Tuning an antibody against the RelE toxin

The starting design was an antibody Fv, modelled with its heavy and light chain loops set against an arginine-rich face of the addiction module toxin RelE from Mesotoga.

Target: MSYRISFTRLSKRQHEKLDTTVKNRIDKSFRQLVDYYDGKARERPDVKSLSGKYNGLLRMRVGDYRIIFQIRGDEFVILVVQIVKRGDAYR

Starting design: VH: EVQLVQSGAEVKKPGESLKISCKGSGYDFTWYNIGWVRQMPGKGLEWMGIIYIHNGKTRYSPSFQGQVTISADKSITTAYLQWSSLKASDTAMYYCARVNNHGSLDYWGQGTLVTVSS VL: DIVMTQTPLSSPVTLGQPASISCRSSQSLEDEIDDTYLSWLQQRPGQPPRLLIYDASTRASGVPDRFSGSGAGTDFTLKISRVEAEDVGVYYCMQALQLPYTFGGGTKVEIK

Predicted starting complex, target first:
């Protein structure tokens, strides 16, 4: 079985609002993430486990963006919860 | 293979203009940003400012605002640092550095020594 | 601006002995998702700076494991477990939480 990317209502809207260049970069990073969790990747993506109000979630850094996601291993789903921009470049 | 190659050393007189360059190679130039750092002789590192390559926006440290101009030309993967009128106090080593997604300066140019004296 | 304070200013060390460098920031360097925007740079004599540590504790590619970073919030430490001759130089901490980015004043490591 292979993992697939899924979105919440919020992250789908966030993804749709991205300009084309950024969207293409982020979509490429989703492929790398799928390959990693499928056990096919040699490189580890820039992923960290989160705590506090994001407990049980992970984040991947892509340029100025942070992808917050959850692994649903029994469903082979990577659920993207939020797509946000880093730091003082937010908004 | 990421490289930042800076233009050569400069010897100038006060009041002259100067534009130094930083050419990036071995990576997607538009995905990263370029920062400029000054090091006065025998002193530490000072942040001058950053250019966001994808849109050309610049942000300067307050002490350099209005003193220099940072720019870039995406078509030749090159960033620039420019003075309209040099002062003797501009004598320093100037570095460009790539700003990565961690906010760190992961690749540095070799430096450009600028000497301003009468 | 975030003020970065390094101690000591100079650290003469016997070859093979440890060195420890402290960096304190005037405010927390953690963002709302607990990423820490603290890095350590090494500048050998006559050379440009080189990234050693990012995210407070992650070694950059090609950096020997005798270098380690630790700390959180406002207090950070760089350790060299066994100083070698090639480790002579000036070490800087840097914050990239907010612009303008700022550096510590530097710590000179030298062999005594």
């Amino acid at each position: 079985m292979s993992y697939r990317i899924s979105f919440t209502r919020l992250s789908k809207r966030q993804h749709e609002k991205l300009d084309t260049t950024v969207k293409n970069r982020i979509d490429k990073s989703f492929r790398q993430l799928v390959d990693y969790y499928d056990g096919k990747a040699r490189e580890r993506p820039d992923v960290k486990s989160l705590s506090g109000k994001y407990n049980g979630l992970l984040r991947m850094r892509v340029g100025d963006y942070r992808i917050i996601f959850q692994i649903r291993g029994d469903e082979f789903v990577i659920l993207v919860v939020q797509i946000v921009k880093r730091g003082d470049a937010y908004r | 293979e990421v490289q930042l190659v800076q233009s050569g050393a400069e010897v100038k007189k006060p009041g002259e203009s100067l534009k130094i360059s930083c050419k990036g190679s071995g990576y997607d130039f538009t995905w990263y940003n370029i920062g400029w750092v000054r090091q006065m002789p025998g002193k530490g590192l000072e942040w001058m400012g950053i250019i966001y390559i994808h849109n050309g926006k610049t942000r300067y440290s307050p002490s350099f605002q209005g003193q220099v101009t940072i720019s870039a030309d995406k078509s030749i993967t090159t960033a620039y640092l420019q003075w309209s009128s040099l002062k003797a106090s501009d004598t320093a080593m100037y570095y460009c550095a790539r700003v990565n997604n961690h906010g760190s300066l992961d690749y540095w140019g070799q430096g450009t020594l600028v000497t301003v004296s009468s | 601006d975030i003020v970065m304070t390094q101690t000591p200013l100079s650290s003469p060390v016997t070859l093979g002995q440890p060195a420890s460098i402290s960096c304190r920031s005037s405010q927390s360097l953690e963002d709302e998702i607990d990423d820490t925007y603290l890095s350590w740079l090494q500048q050998r004599p006559g050379q440009p700076p080189r990234l050693l540590i990012y995210d407070a504790s992650t070694r950059a590619s090609g950096v020997p494991d005798r270098f380690s970073g630790s700390g959180a919030g406002t207090d950070f430490t760089l350790k060299i477990s066994r100083v070698e001759a090639e480790d002579v130089g000036v070490y800087y901490c840097m914050q990239a939480l907010q612009l303008p980015y700022t550096f510590g004043g530097g710590t000179k490591v030298e062999i005594k």

All structures and binding effects here were computed, and none was tested experimentally. H: and L: mark the binder's heavy and light chains, unprefixed residues belong to the target, and numbering is sequential along each chain.

H:Asp28 and H:Trp31 met Arg25, while H:Asn101 and H:His102 sat by Arg61. On the light chain, L:Asp35 formed salt bridges with Lys48, Arg59 and Arg66, and L:Ile33 rested against Tyr54, Arg59 and Arg66. Each mutant was built on the best design so far, and its edits were kept only if predicted binding improved.

The first mutant, L:p.Asp34Lys, replaced an aspartate whose backbone hydrogen-bonded to Lys48. The edit was expected to weaken binding. No reliable pose emerged, but a positive charge beside Lys48 would plausibly be repelled.

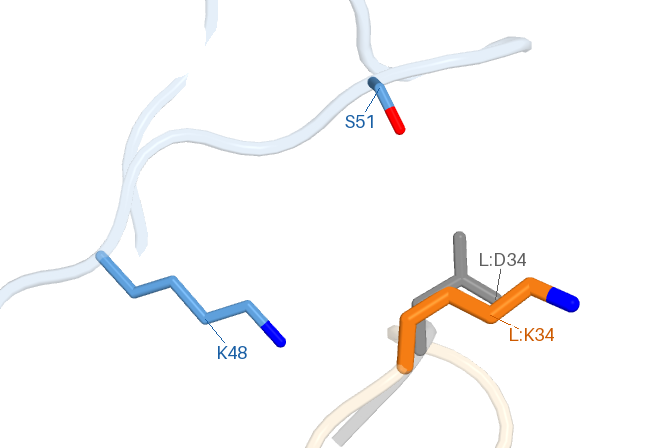
L:p.Asp34Lys near Lys48 and Ser51, with the old side chain gray, the new one orange and target residues blue. Here and below, any dashes link polar atoms that lie close in one sampled model; the text counts only contacts that most of the models share.

Next came H:p.Asn33Thr, L:p.Asp55Ser and L:p.Tyr101Phe. L:Asp55 had formed a salt bridge with Arg61, while H:Asn33 only grazed Asp64 and L:Tyr101 only grazed Arg86. Against the target, this form performed worse in the model than the best design so far. Its placement was uncertain; removing the acid at Arg61 may have contributed.

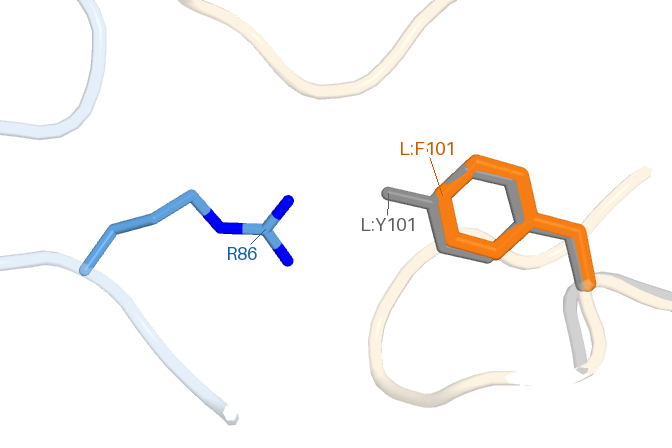
L:p.Tyr101Phe beside Arg86, with the mutant laid onto the earlier design's pose.

The third mutant combined H:p.Asn101Tyr, L:p.Tyr37Gln and L:p.Gln98His. H:Asn101 had hydrogen-bonded to the Arg61 backbone and lain against Gly63, L:Tyr37 had bonded to Arg66 and leaned on Arg86, and L:Gln98 had brushed Asp88. Predicted engagement with the target faded. Without a dependable structure, crowding near Gly63 and loss of the Arg66 bond were only possible explanations.

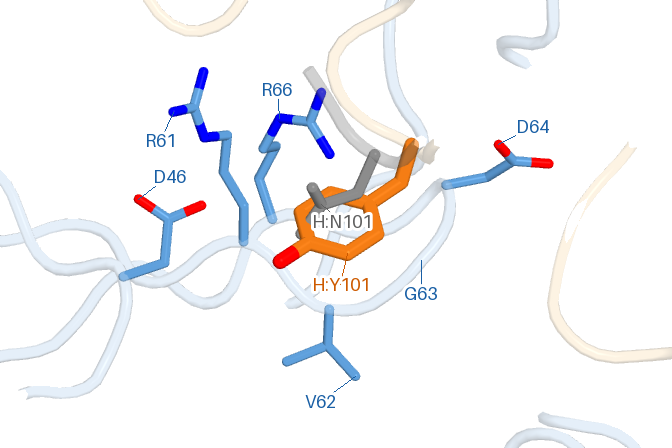
H:p.Asn101Tyr near Arg61, Gly63 and Arg66, overlaid on the earlier design's pose.

H:p.Asn101Ile, H:p.His102Glu and L:p.Leu99His changed that same asparagine, a histidine hydrogen-bonded to Asp46 and Arg61, and a leucine just reaching Asp88. With these edits introduced, the computed verdict for binding was impairment. The model settled on no clear arrangement. Isoleucine cannot make side-chain hydrogen bonds, and glutamate may have been repelled by Asp46.

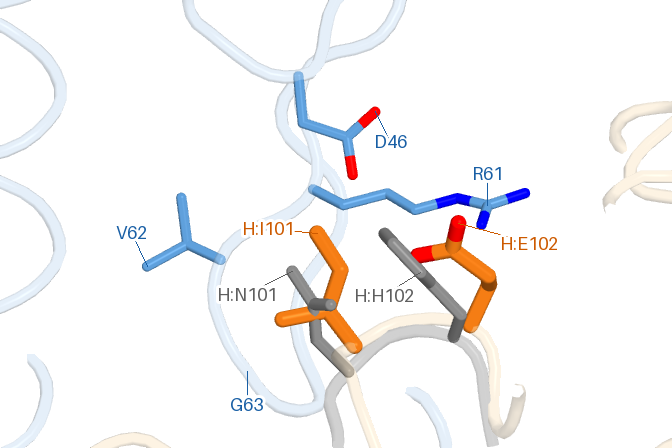
H:p.Asn101Ile and H:p.His102Glu with Asp46, Arg61, Val62 and Gly63.

L:p.Asp34Arg, L:p.Asp55Thr and L:p.Tyr101Val revisited the positions facing Lys48, Arg61 and, loosely, Arg86. In the model, they appeared to leave the binder worse at binding. No trustworthy contacts could be read, though removing acids and adding an arginine probably suited this positive surface poorly.

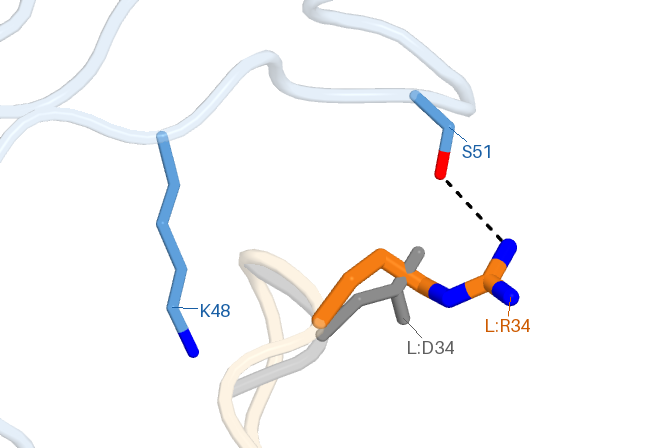
L:p.Asp34Arg next to Lys48 and Ser51.

The next mutant paired H:p.Gly103Leu, at a glycine skimming Arg86, with L:p.Asp55Pro, at the salt bridge to Arg61. The pair was expected to weaken binding. The complex was poorly defined, and added bulk, lost charge or proline's backbone constraint could each have mattered.

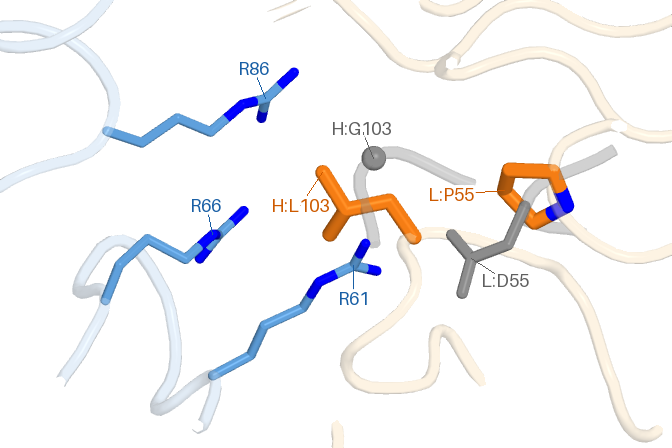
H:p.Gly103Leu and L:p.Asp55Pro among Arg61, Arg66 and Arg86.

L:p.Ala96Ser added a hydroxyl to a residue whose backbone hydrogen-bonded to Arg86. This form was predicted to perform worse than the best design so far. It gave no reliable pose, and the old contact did not explain the result, since serine can make the same backbone bond.

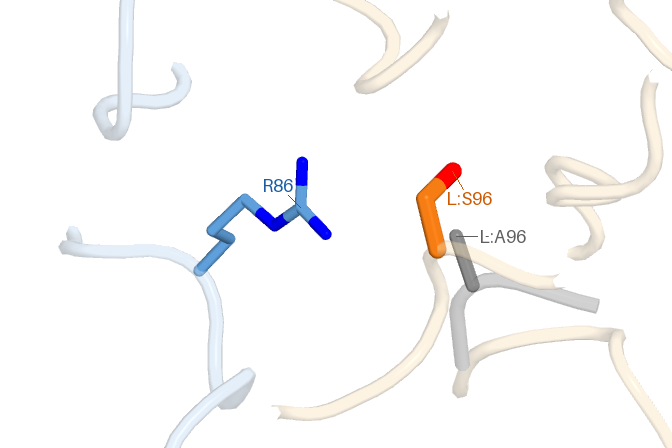
L:p.Ala96Ser beside Arg86.

H:p.Asn101Asp put an acid in place of the amide that had bonded to the Arg61 backbone and touched Gly63. The mutant's predicted engagement intensified greatly, and it became the best design so far. H:Asp101 formed a salt bridge with Arg25, nestled against Val62 and Gly63, hydrogen-bonded to the Gly63 backbone and kept its own backbone bond to Arg66. Elsewhere, H:Asn33 gained a bond to Asp64 and H:His54 reached Asp19 and Val22, while the links from H:His102 to Asp46 and L:Asp35 to Arg66 disappeared. Aspartate probably supplied a matching charge without the bulk of tyrosine or isoleucine.

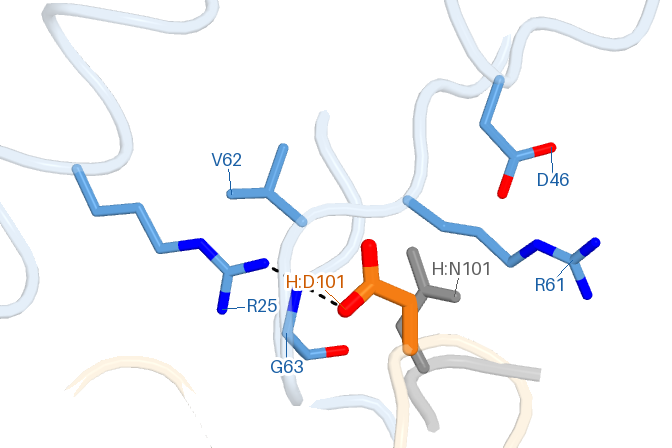
H:p.Asn101Asp with Arg25, Arg61, Val62 and Gly63.

On that background came H:p.Tyr52His, L:p.Glu32Trp and L:p.Leu97Phe. The old residues had rested on Asp64, on Tyr90 and faintly on Arg86, respectively. With these edits, the predicted verdict was impairment. L:Trp32 spread across Tyr54, Ile68, Val84 and Tyr90, but L:Ile33 lost Tyr54, H:His52 hardly reached Asp64 and L:Phe97 stayed peripheral. The tryptophan may have competed with its neighbour, though its effect was not isolated.

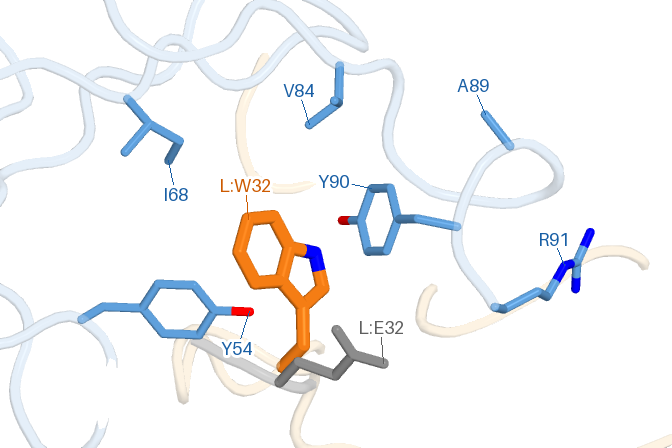
L:p.Glu32Trp with Tyr54, Ile68, Val84 and Tyr90.

H:p.His102Asn and L:p.Ile33Phe replaced a histidine lying on Arg61 and an isoleucine lying on Tyr54, Arg59 and Arg66. In the model, they appeared to leave the binder better at binding, and both were carried forward. L:Phe33 kept those contacts and added Leu50, Ile68 and Val84, whereas H:Asn102 scarcely met Arg61. H:Asn55 also gained a bond to Tyr90, and L:Asp35 settled against Arg59 and Arg61. Fuller coverage of the hydrophobic patch may have helped, but neither edit was tried alone.

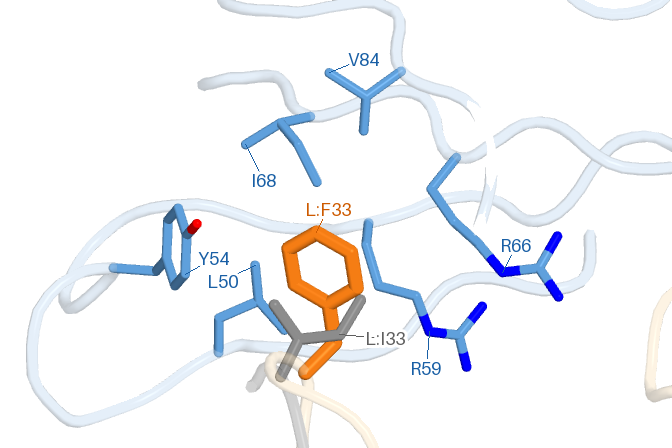
L:p.Ile33Phe among Leu50, Tyr54, Ile68 and Val84.

H:p.Trp31Tyr, H:p.Gly103Phe and L:p.Asp35Gly followed. H:Trp31 had lain against Arg25 and Lys28, H:Gly103 had skimmed Arg86, and L:Asp35 by then bridged Lys48, Arg59 and Arg61. Predicted engagement faded sharply. No convincing pose remained; stripping the acid from that basic cluster was one likely cause, and bulk at the glycine another.

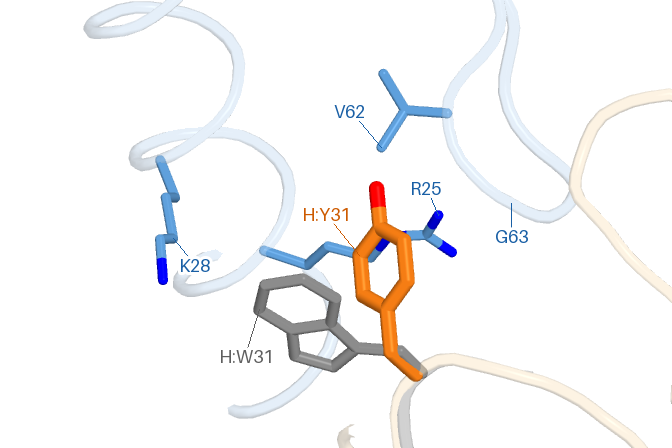
H:p.Trp31Tyr near Arg25 and Lys28, superimposed on the earlier design's pose.

Another mutant carried H:p.Thr30Asn, H:p.Asn102Gln and L:p.Asp35Pro. The heavy chain residues had only brushed Thr21 and Arg61, respectively, while the aspartate held the basic cluster. Once the edits were introduced, the computed verdict was severe impairment. The binder could not be placed with confidence. Proline removed the charge and may also have distorted the loop.

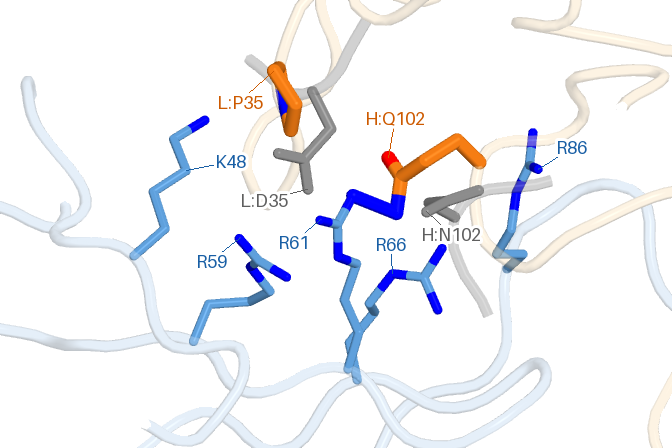
L:p.Asp35Pro and H:p.Asn102Gln with Lys48, Arg59 and Arg61.

L:p.Asp35Gln and L:p.Tyr37Pro altered the same aspartate and the tyrosine contacting Arg66 and Arg86. In the model, they appeared to leave the binder far worse at binding. Again the pose was unresolved. Every mutant lacking L:Asp35 had fared very badly, suggesting that its charge mattered, although each carried other edits.

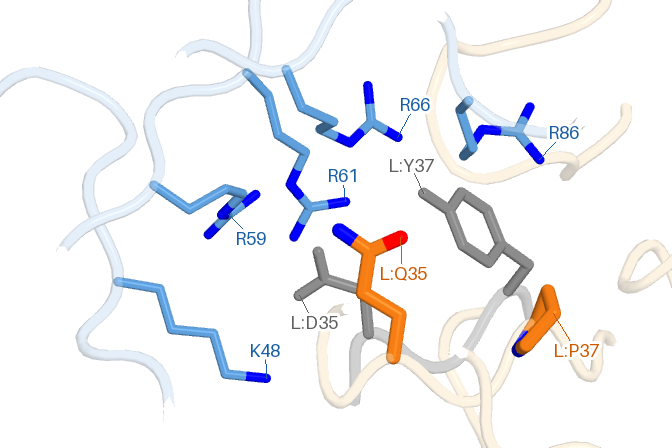
L:p.Asp35Gln and L:p.Tyr37Pro with Lys48, Arg59, Arg61, Arg66 and Arg86.

Then came H:p.Tyr52Glu, L:p.Phe33Ile and L:p.Ala96Ser. The tyrosine had touched Asp64 and Tyr90, the phenylalanine had covered the hydrophobic patch, and the alanine's backbone had bonded to Arg86. Together the edits were expected to improve binding, and all were kept. H:Glu52 formed a salt bridge with Lys85 despite sitting near the like-charged Asp64. The restored L:Ile33 gave up Ile68 and Val84 but touched Tyr90, and L:Ser96 retained the Arg86 bond. Tyr90 also gained contact with L:Glu32 while losing H:Asn55 and H:Lys57. The new salt bridge was a plausible contributor, especially as the serine alone had been unfavorable earlier, but the credit could not be divided.

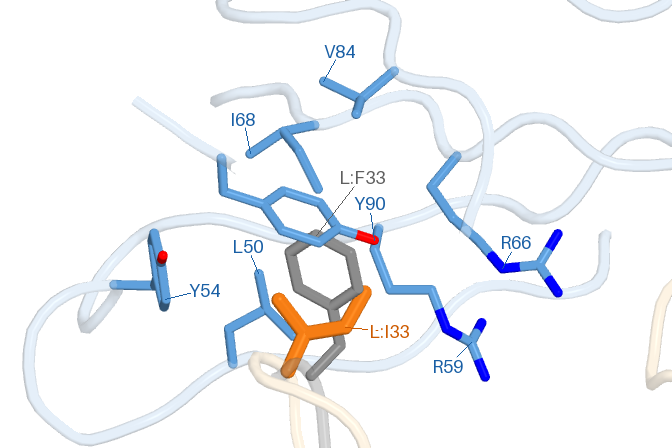
L:p.Phe33Ile among Leu50, Tyr54, Ile68, Val84 and Tyr90.

H:p.Trp31Tyr was next tried alone, replacing the ring against Arg25 and Lys28. This form was predicted to perform on a par with the best design so far and was not kept. Tyrosine preserved the packing and backbone bond at Arg25 and touched Thr21 in place of Lys28, while H:Asp101 lost its packing against Gly63. Either aromatic ring seemed adequate, suggesting that this edit's companions had caused the earlier steep drop.

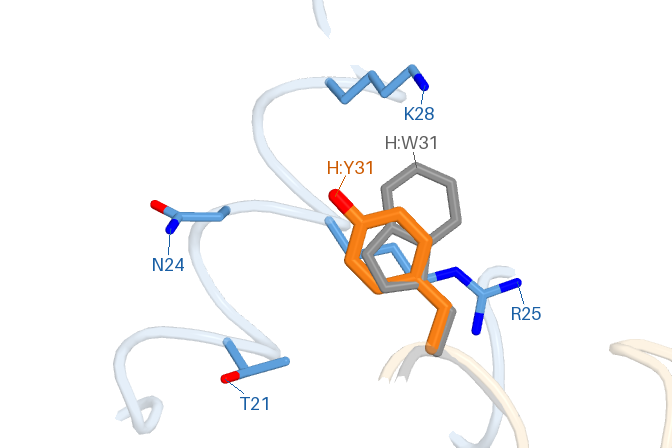
H:p.Trp31Tyr with Thr21, Asn24, Arg25 and Lys28.

H:p.Glu52Asp shortened the acid that bridged to Lys85 beside Asp64. The mutant's predicted engagement faded steeply. Aspartate stayed near Asp64 but lost Lys85. H:Asn33 also lost its Asp64 bond and L:Glu32 let go of Tyr90, although the L:Leu97 backbone gained a bond to Arg86. The shorter side chain apparently kept the repulsion without the compensating attraction.

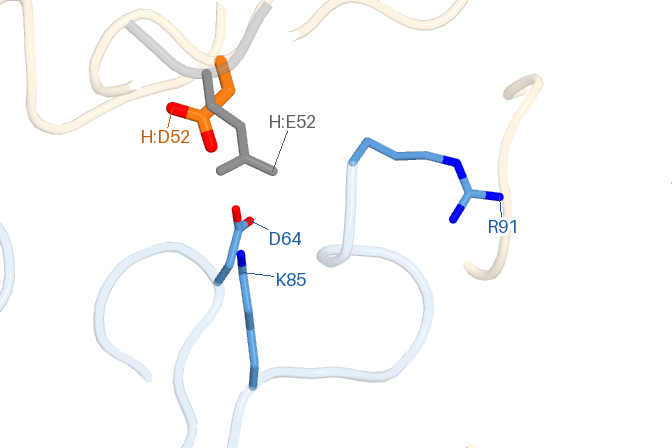
H:p.Glu52Asp with Asp64, Lys85 and Arg91.

The best design overall was the fourteenth mutant, which differed from the start by H:p.Tyr52Glu, H:p.Asn101Asp, H:p.His102Asn and L:p.Ala96Ser. It was predicted to bind far better than the start, with a confidently modelled interface.

Final design: VH: EVQLVQSGAEVKKPGESLKISCKGSGYDFTWYNIGWVRQMPGKGLEWMGIIEIHNGKTRYSPSFQGQVTISADKSITTAYLQWSSLKASDTAMYYCARVNDNGSLDYWGQGTLVTVSS VL: DIVMTQTPLSSPVTLGQPASISCRSSQSLEDEIDDTYLSWLQQRPGQPPRLLIYDASTRASGVPDRFSGSGAGTDFTLKISRVEAEDVGVYYCMQSLQLPYTFGGGTKVEIK

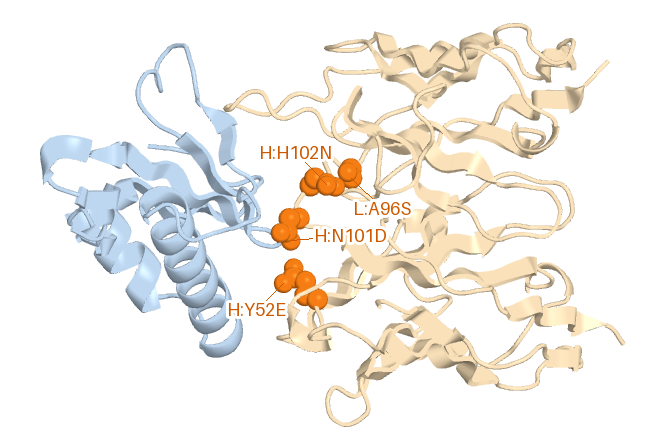
The final complex, with the target pale blue, the binder pale orange and side chains that differ from the start as orange spheres.

Above all, the predictions favored acids placed to reach this target's basic residues: a compact aspartate at H:101 for Arg25, the longer glutamate at H:52 for Lys85, and aspartates at L:35 and L:55 for the cluster of Lys48, Arg59 and Arg61. Around them, the favored designs held an aromatic ring at H:31, isoleucine or phenylalanine at L:33 against the Tyr54 patch, and tyrosine at L:37 by Arg66 and Arg86. The predictions argued against a positive charge at L:34 and a shorter acid at H:52. Less directly, because those edits came in groups, they also argued against removing the acids at L:35 and L:55, adding bulk at H:101 or H:103, and putting proline in the light chain's contact loops.